# Minibinder swaps against a Mycoplasma IscU-like domain protein

Target, an IscU-like domain protein from Mycoplasma: MIYQDLIYKLAFLDKFSSLLEEKEDLNLVDFKSCQHYISFQCELNPLIEKIKLSCKGCILFRASSNAICLEIEGKSKEEALKITKKFLDMLDGKYERAEEISEKYLELFWKFQYSTTRKECLKSGAQEILNYLLSK

Starting minibinder: QNPYEQFILQMVADFKDDAKDAVEKGSPRQKLMIILMIEQTIEFTEFLGKEGKISKEVAEKSLKKLNSYIEKIENN

Backbone model:
Amino acid sequence: MIYQDLIYKLAFLDKFSSLLEEKEDLNLVDFKSCQHYISFQCELNPLIEKIKLSCKGCILFRASSNAICLEIEGKSKEEALKITKKFLDMLDGKYERAEEISEKYLELFWKFQYSTTRKECLKSGAQEILNYLLSK
Amino acid sequence: QNPYEQFILQMVADFKDDAKDAVEKGSPRQKLMIILMIEQTIEFTEFLGKEGKISKEVAEKSLKKLNSYIEKIENN
């Protein structure tokens, strides 16, 4: 069973890594006295490309942020919005079965909807990506 | 500083809270899912210990805690 190893590898994935500075203009996400940093940027030409993610925080926060980036790369804005919203809805328990989540890297986090402390951490990264996409 | 040890120790700390929550207010489905996640983490911790990616001390302490969380959930 390599489920946990995949989450670990997502947390340390550097494919989207950005050397963006950790300045005070980064979107700060505070969760349970832990500060999380995320900066998500991409280009729409017209599909999502050149994703730049700067992400600092707990392992699950980093893992889920990279997971979303893997799923939305190469997608249209509209499709990426649906994918990112699906992740949030999944953690809110709006799907009855894991099989309803066709996105492999989203389904990886299915059981965390039952972890009340960790699901909010996972949602915070996804929410910031969603907010960025909506602003475009 | 060992990233695998950091990962396991974080998961153990988080499962302490998840187990407490499951015992106090968990539905049967929540209890089952938390136990399954803990069991997966036990397997991964054992694997990492065998591969030398985490110290024997970290592995043994983590396994003891993880098994105790399962016991608490199953007995309540």
């Amino acid at each position: 069973m390599i489920y946990q190893d995949l989450i670990y590898k997502l947390a340390f994935l550097d494919k989207f890594s950005s050397l963006l500075e950790e300045k005070e203009d980064l979107n700060l996400v505070d969760f349970k006295s832990c500060q999380h940093y995320i900066s998500f940027q991409c280009e729409l030409n017209p599909l999502i490309e050149k994703i730049k993610l700067s992400c600092k925080g707990c392992i699950l926060f980093r893992a889920s942020s990279n997971a979303i980036c893997l799923e939305i790369e190469g997608k249209s804005k509209e499709e990426a919005l649906k994918i990112t919203k699906k992740f949030l809805d999944m953690l809110d328990g709006k799907y009855e079965r894991a099989e309803e989540i066709s996105e492999k890297y989203l389904e990886l986090f299915w059981k965390f909807q039952y972890s009340t402390t960790r699901k909010e951490c996972l949602k915070s990264g996804a929410q910031e990506i969603l907010n960025y996409l909506l602003s475009k | 500083q060992n990233p695998y040890e950091q990962f396991i120790l974080q998961m153990v700390a988080d499962f302490k809270d998840d187990a407490k929550d499951a015992v106090e207010k968990g539905s049967p489905r929540q209890k089952l899912m938390i136990i399954l996640m803990i069991e997966q983490t036990i397997e991964f911790t054992e694997f990492l210990g065998k591969e030398g990616k985490i110290s024997k001390e970290v592995a043994e302490k983590s396994l003891k805690k993880l098994n105790s969380y399962i016991e608490k959930i199953e007995n309540n």

All structures and binding effects here came from computational prediction and are best read as reasonable guesses, not measurements.

Candidate 1. With P3N and Q40L, the complex was predicted to be far weaker than with the parent (the best design so far, here the starting one). Binder Pro3, in helix 1, had rested against target Tyr8 and Phe12, while Gln40, in helix 2, had only grazed target Met1, Tyr3, Gln4 and Lys111. The variant had no reliable placement, and the two swaps could not be judged separately.

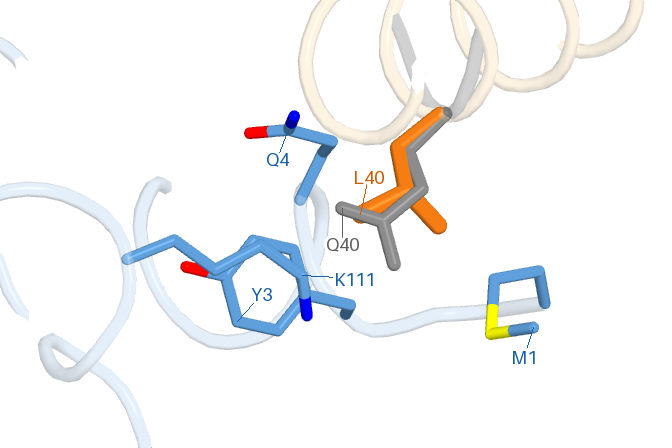
Q40L laid onto the parent's pose near target Tyr3, Gln4 and Lys111, with the old side chain gray, the new one orange and target residues blue. Here and below, any dashes link polar atoms that lie close in one sampled model; the text goes by what most predictions agree on, which may be fewer bonds.

Candidate 2. Grafting Q40M and E43Y onto the parent greatly loosened its predicted grip, leaving no dependable pose. Both swaps replaced polar side chains on helix 2 with more hydrophobic ones. Glu43 had made no lasting target contact, and Met40 may have been a poor neighbour for the charged tip of target Lys111.

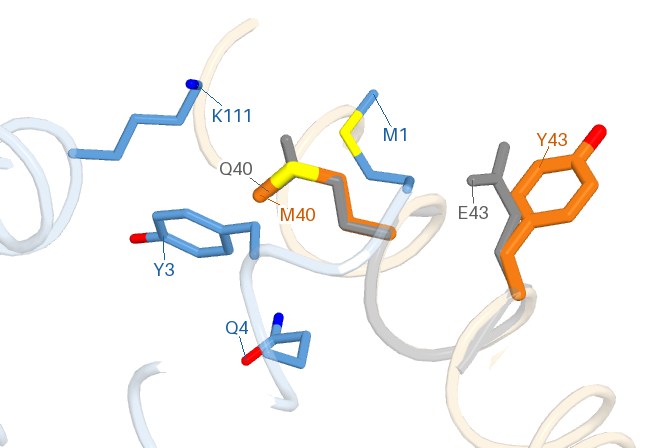
Q40M and E43Y laid onto the parent's pose, with target Met1, Tyr3, Gln4 and Lys111.

Candidate 3. With M11K and F15D, the binder was expected to bind much worse, and its position on the target became uncertain. In helix 1, Met11 had only brushed target Gln4, Phe112 and Arg118, and Phe15 had no consistent contact. Replacing these hydrophobic residues with charges may have disturbed the binder's own core.

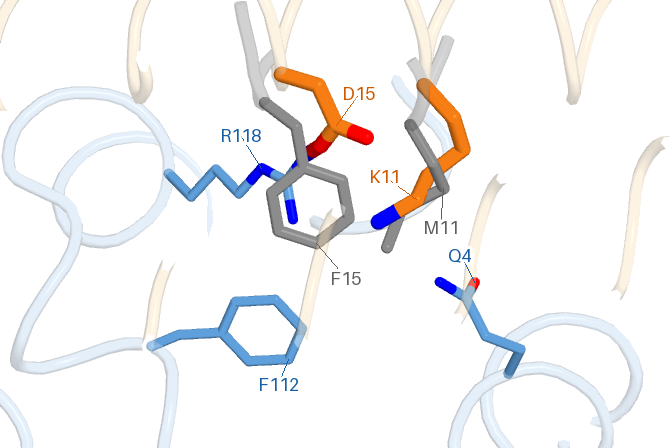
M11K and F15D, with target Gln4, Phe112 and Arg118.

Candidate 4. Engineering in Q30F gave the target a far looser predicted partner, with no trustworthy pose. Gln30, in helix 2, had lain against target Tyr114 and hydrogen-bonded to its backbone. Phenylalanine cannot make that bond, and its ring may also have been too bulky.

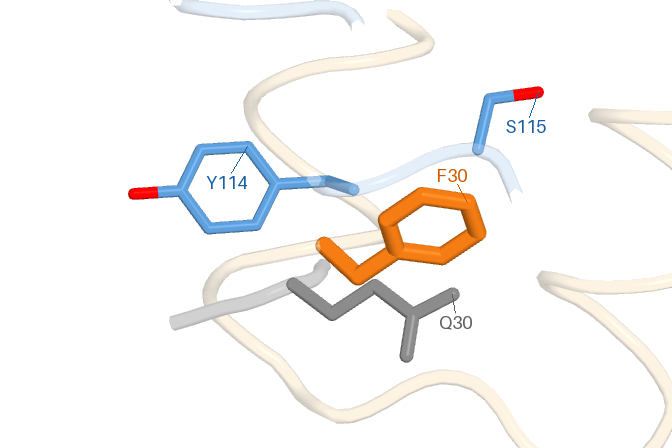
Q30F, with target Tyr114 and Ser115.

Candidate 5. The Q40E variant was predicted to bind more strongly than the parent. Where Gln40 had made only glancing contacts, Glu40 formed a salt bridge with target Lys111 and sat against target Tyr3, hydrogen-bonding to it. Binder Gln30 lost its packing with target Tyr114. Glutamate has nearly the shape of glutamine, so the gain probably came from placing a negative charge beside the lysine. This candidate became the parent.

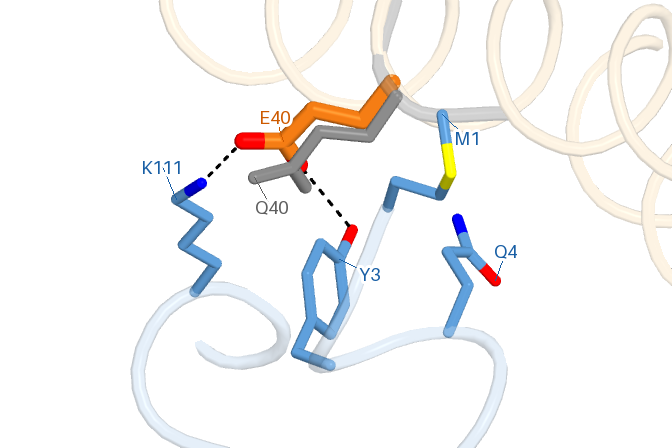
Q40E, with target Met1, Tyr3, Gln4 and Lys111.

Candidate 6. Following Y4G and R29H, predicted binding was essentially unaltered. In helix 1, Gly4 gave up Tyr4's hydrogen bond to target Asp5 and most of its contact with target Tyr8. In helix 2, His29 kept the hydrogen bond and packing that Arg29 had with target Tyr114. Binder Phe44 gained contact with target Tyr8, perhaps compensating, while Glu40 lost its hold on target Tyr3. The parent was retained.

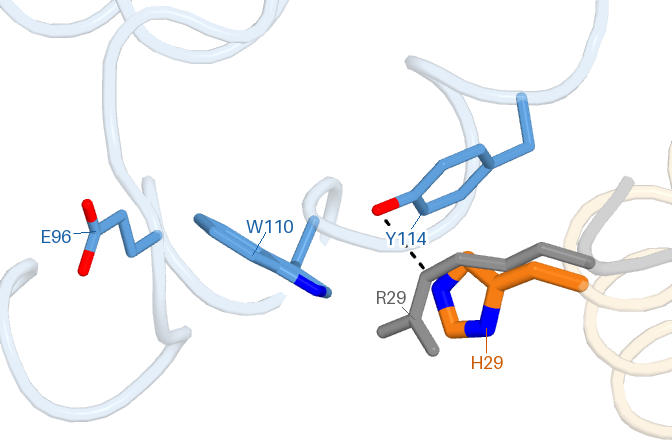
R29H, with target Glu96, Trp110 and Tyr114.

Candidate 7. The complex with the M33D variant was modelled as far weaker than the parent's and had no settled arrangement. Met33, in helix 2, had nestled against target Lys111 and Tyr114. Although aspartate might seem a match for lysine, this site probably needed a long nonpolar side chain to cover the lysine's hydrocarbon stem and the tyrosine ring.

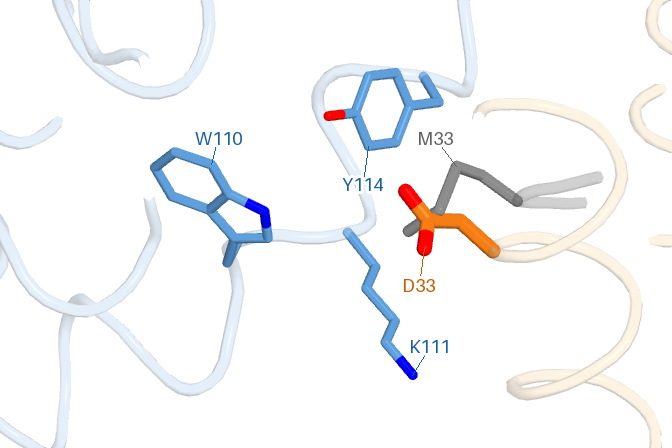
M33D, with target Trp110, Lys111 and Tyr114.

Candidate 8. Grafting on F7E and D18H sharply loosened the predicted grip, and the binder could not be placed with confidence. In helix 1, Phe7 had occupied a hydrophobic patch of target Ile7, Tyr8 and Ile59, and Asp18 had hydrogen-bonded to target Ser115 and Thr117. Burying glutamate in that patch would likely be costly, though the larger histidine could also have disrupted the loop contacts.

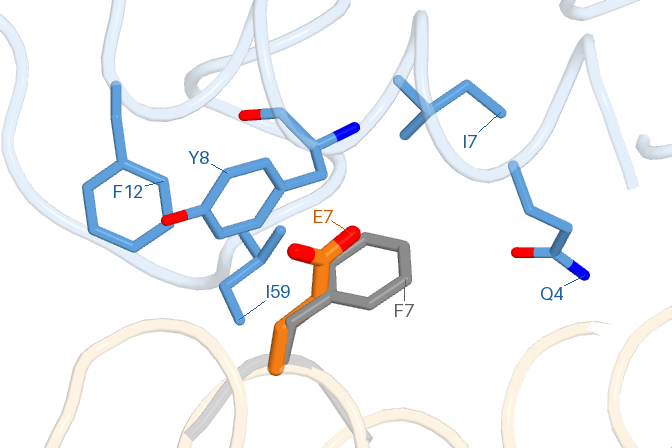
F7E laid onto the parent's pose, with target Ile7, Tyr8, Phe12 and Ile59.

Candidate 9. With E40F and F44R, the binder was expected to bind much worse, and no credible pose emerged. Phe40 could supply neither Glu40's salt bridge to target Lys111 nor its hydrogen bond to target Tyr3. One turn along helix 2, Arg44 replaced a ring that had leaned on target Met1, Gln4 and Asp5. Either loss could have mattered.

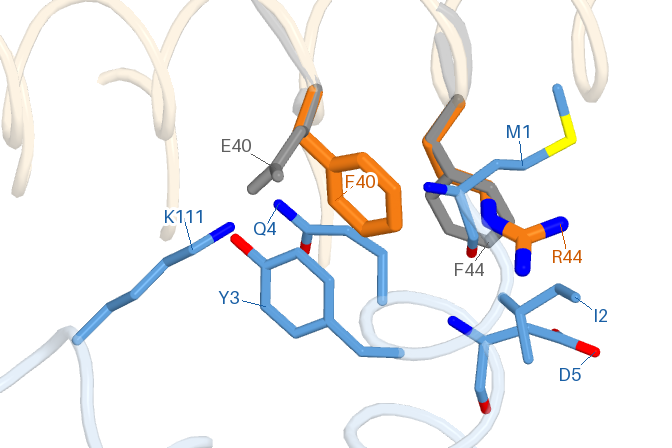
E40F and F44R laid onto the parent's pose, with target Met1, Tyr3, Gln4, Asp5 and Lys111.

Candidate 10. Engineering in E40W and F44S made the binder a much looser predicted partner, again without a reliable placement. Tryptophan put an uncharged, bulky ring where the carboxylate had met target Lys111, and serine was probably too short to cover the start of the target chain as Phe44 had. Their separate effects remained unknown.

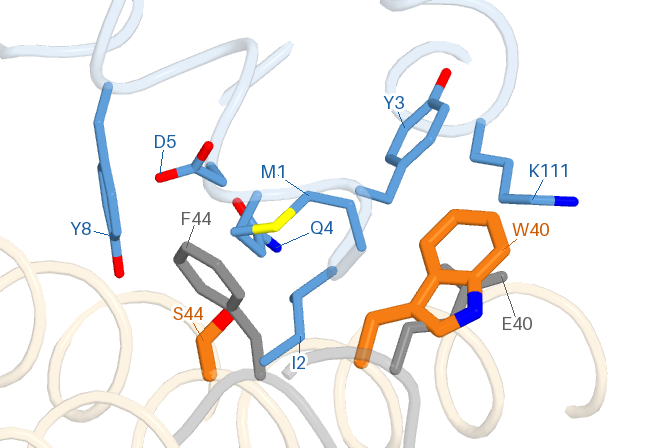
E40W and F44S, with target Met1, Tyr3, Gln4, Asp5, Tyr8 and Lys111.

Candidate 11. The Y4R variant was predicted to bind less strongly than the parent. Arg4 turned Tyr4's hydrogen bond with target Asp5 into a salt bridge and stayed against target Tyr8. These contacts did not explain the decline, especially as glycine had been tolerated here in candidate 6. An added salt bridge was no guarantee of improvement.

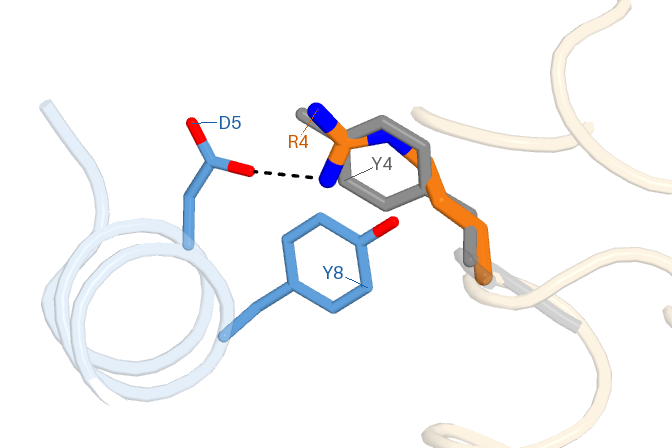
Y4R, with target Asp5 and Tyr8.

Candidate 12. Following M37Y, predicted binding was greatly reduced. Met37, in helix 2, had fitted against target Lys111 and Phe112, whereas Tyr37 kept only the lysine. Binder Met33 also lost contact with that lysine, and binder Asp21 lost its hydrogen bond to target Thr116. The rigid ring probably did not fit the space that flexible methionine had filled, and so shifted nearby contacts.

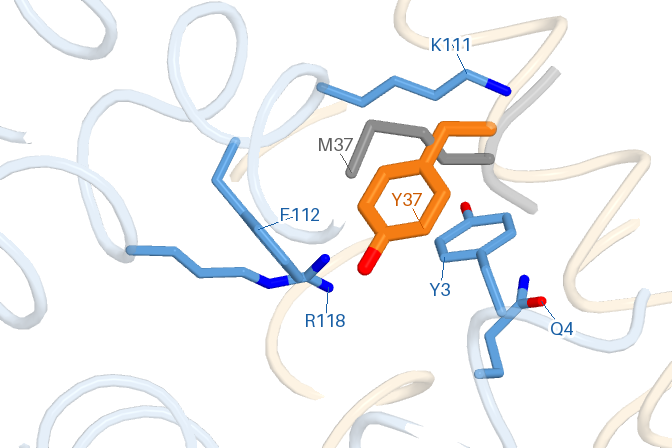
M37Y, with target Tyr3, Gln4, Lys111, Phe112 and Arg118.

Candidate 13. The complex with D17G and F44M was computed to be far weaker than the parent's. In helix 1, Gly17 kept little of Asp17's contact with target Thr117. Met44 still met target Gln4 but no longer Met1 or Asp5. Binder Tyr4 lost its bond to target Asp5, and binder Gln10 left target Ile59. Binder Asp14 and Asp18 gained backbone-mediated hydrogen bonds to the target's Thr116–Thr117 stretch, but these apparently did not offset the lost packing or a helix made more flexible by glycine.

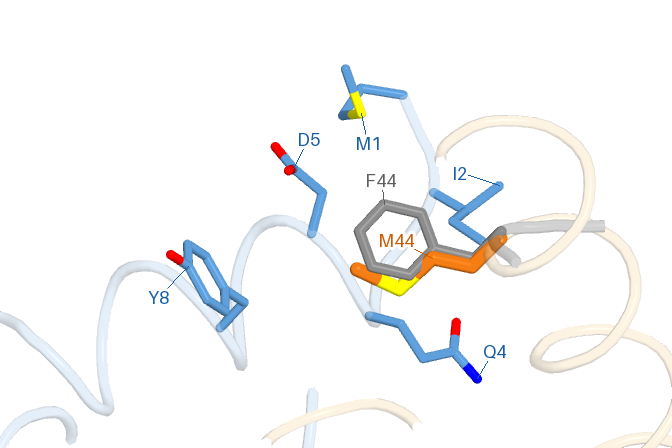
F44M, with target Met1, Ile2, Gln4, Asp5 and Tyr8.

Candidate 14. Grafting on P3I greatly loosened the predicted grip. Ile3 still reached target Phe12 but lost proline's contact with target Tyr8. Neighbouring binder Tyr4 lost its hydrogen bond to target Asp5, although binder Gln30 regained packing with target Tyr114. The larger, branched side chain may have pushed the start of helix 1 out of place.

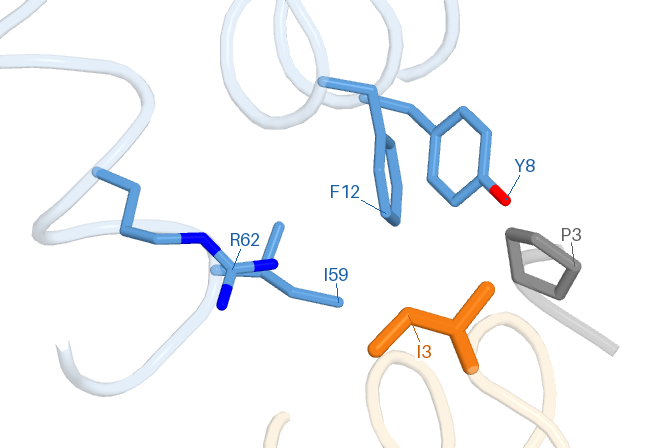
P3I, with target Tyr8, Phe12, Ile59 and Arg62.

Candidate 15. With F7W and E43K, the binder was expected to bind about equally well. Trp7 kept Phe7's contacts with target Ile7, Tyr8 and Ile59, reached target Leu60 and hydrogen-bonded to the backbone of target Gln4. Lys43 lost Glu43's faint contact with target Met1, and binder Gln10 left target Ile59. The patch seemed to have room for a larger aromatic, but the pair brought no net gain and was not kept.

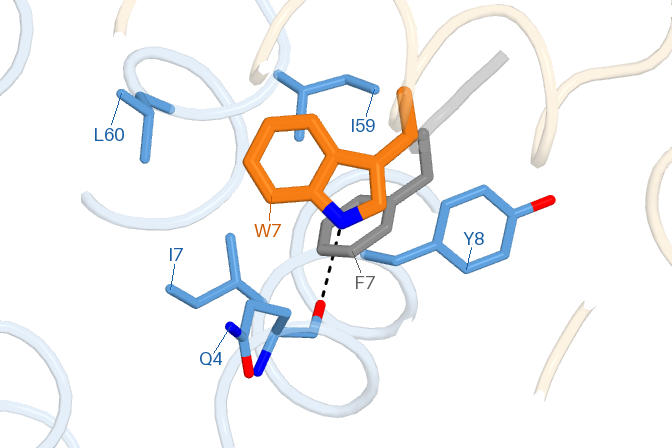
F7W, with target Gln4, Ile7, Tyr8, Ile59 and Leu60.

Candidate 16. Engineering in D18N and F44Y gave the target a tighter predicted partner. Asn18, whose amide can both donate and accept hydrogen bonds, kept Asp18's bonds to target Ser115 and Thr117 and added one to Thr116. Tyr44 stayed against target Gln4 and Asp5, traded Met1 for Ile2, and hydrogen-bonded to Asp5 while binder Tyr4 ceased to. Elsewhere, binder Phe7 reached target Leu60, Asp21 settled against target Thr116, and Arg29 bonded to the backbone of target Glu96. Binder Gln10 and Phe47 left target Ile59 and Met1, respectively. Both swaps plausibly refined hydrogen bonding with little change in shape, but neither was tested alone. This candidate became the parent.

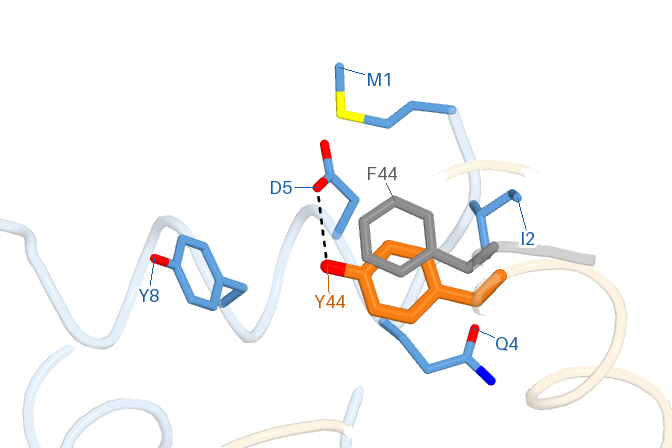
F44Y, with target Met1, Ile2, Gln4, Asp5 and Tyr8.

Candidate 17. The variant with Y4R and F47M was predicted to bind far less strongly than the parent. Arg4 kept Tyr4's contact with target Tyr8 and again formed a salt bridge with target Asp5. Met47, in helix 2, only skimmed target Ile2, which Phe47 had covered, and binder Met33 lost contact with target Trp110. Y4R had been unfavorable alone in the earlier parent, and thinner packing may have added to the cost.

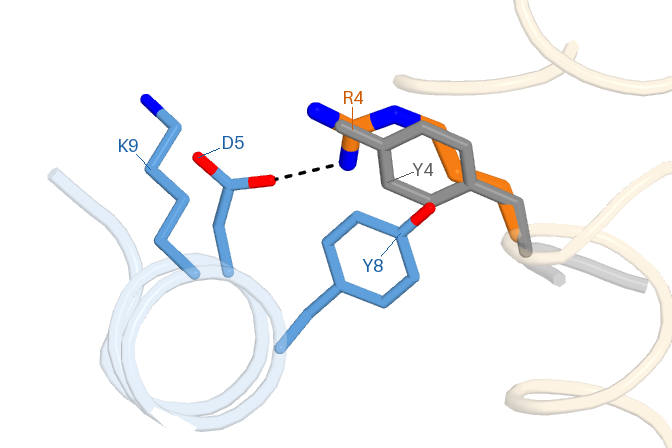
Y4R, with target Asp5, Tyr8 and Lys9.

Candidate 18. Following P3G and N67R, predicted binding was about the same, and the parent stayed. Gly3 lost Pro3's packing with target Tyr8 and Phe12, only grazing Tyr8 and Ile59, but the backbone of binder Tyr4 gained a hydrogen bond to target Tyr8. Position 67, in helix 3, had no persistent target contact before or after. Together with P3I, this suggested that position 3 tolerated less bulk more readily than more.

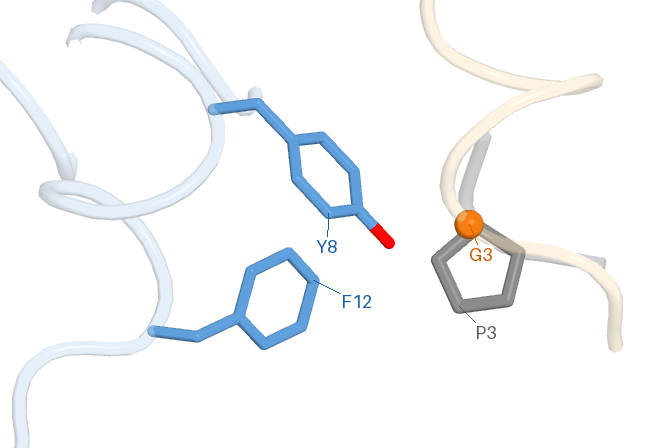
P3G, with target Tyr8 and Phe12.

Candidate 19. The complex with the D17E variant was predicted to be about as tight as the parent's. Glu17 lay against target Thr117 as Asp17 had, so the longer side chain kept the same charge and found no new partner. The swap was not carried forward.

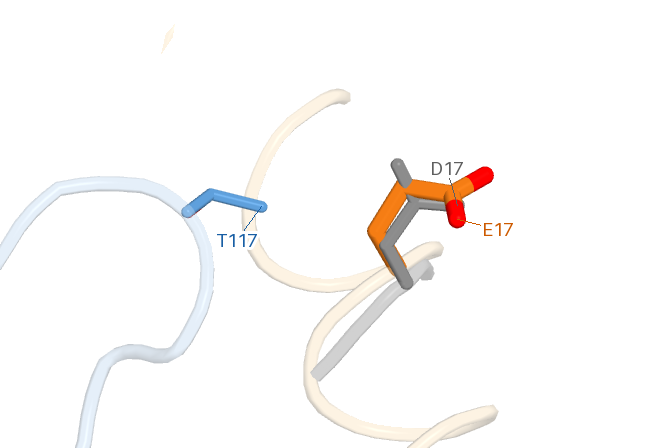
D17E, with target Thr117.

The best design overall was candidate 16, carrying D18N, Q40E and F44Y. It had a confidently modelled interface and was predicted to bind far better than the starting design.

Final sequence: QNPYEQFILQMVADFKDNAKDAVEKGSPRQKLMIILMIEETIEYTEFLGKEGKISKEVAEKSLKKLNSYIEKIENN

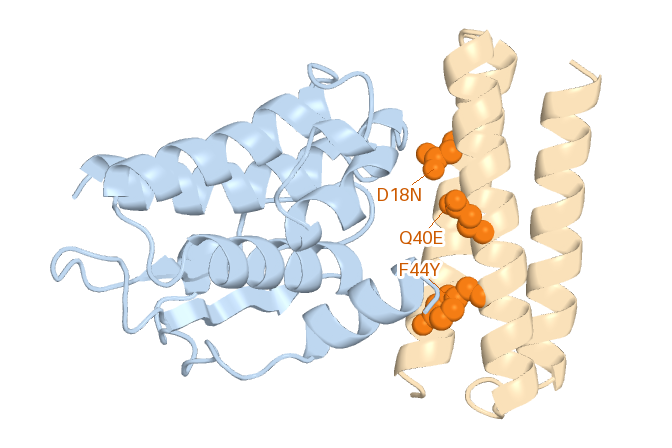
The whole final complex, with the target pale blue, the binder pale orange and the side chains that differ from the start as orange spheres.

For this target, the predictions favored a hydrophobic centre bordered by well-matched polar groups. On binder helix 2, they favored flexible, nonpolar methionines at 33 and 37 against target Trp110, Lys111, Phe112 and Tyr114, and a hydrogen-bonding glutamine at 30 for the Tyr114 backbone. Glutamate at 40, facing target Lys111 and Tyr3, was the only swap shown to help on its own. The best design also had aromatics at 44 and 47 covering the start of the target chain, with Tyr44 bonding to target Asp5.

On binder helix 1, the predictions favored a compact residue at 3, an aromatic at 7 for the patch around target Tyr8, Ile59 and Leu60, and a small polar side chain such as asparagine at 18 for the target's Ser115–Thr117 loop. Binder Asp14 and Asp21 extended that polar edge to target Arg118 and Thr116.

The clearest swaps to avoid were isoleucine at binder position 3, arginine at 4, phenylalanine at 30, aspartate at 33 and tyrosine at 37. Hydrophobic residues at 40, charges at 7, 11 or 15, and non-aromatic residues at 44 or 47 also fared poorly in the predictions, though only ever alongside a second swap.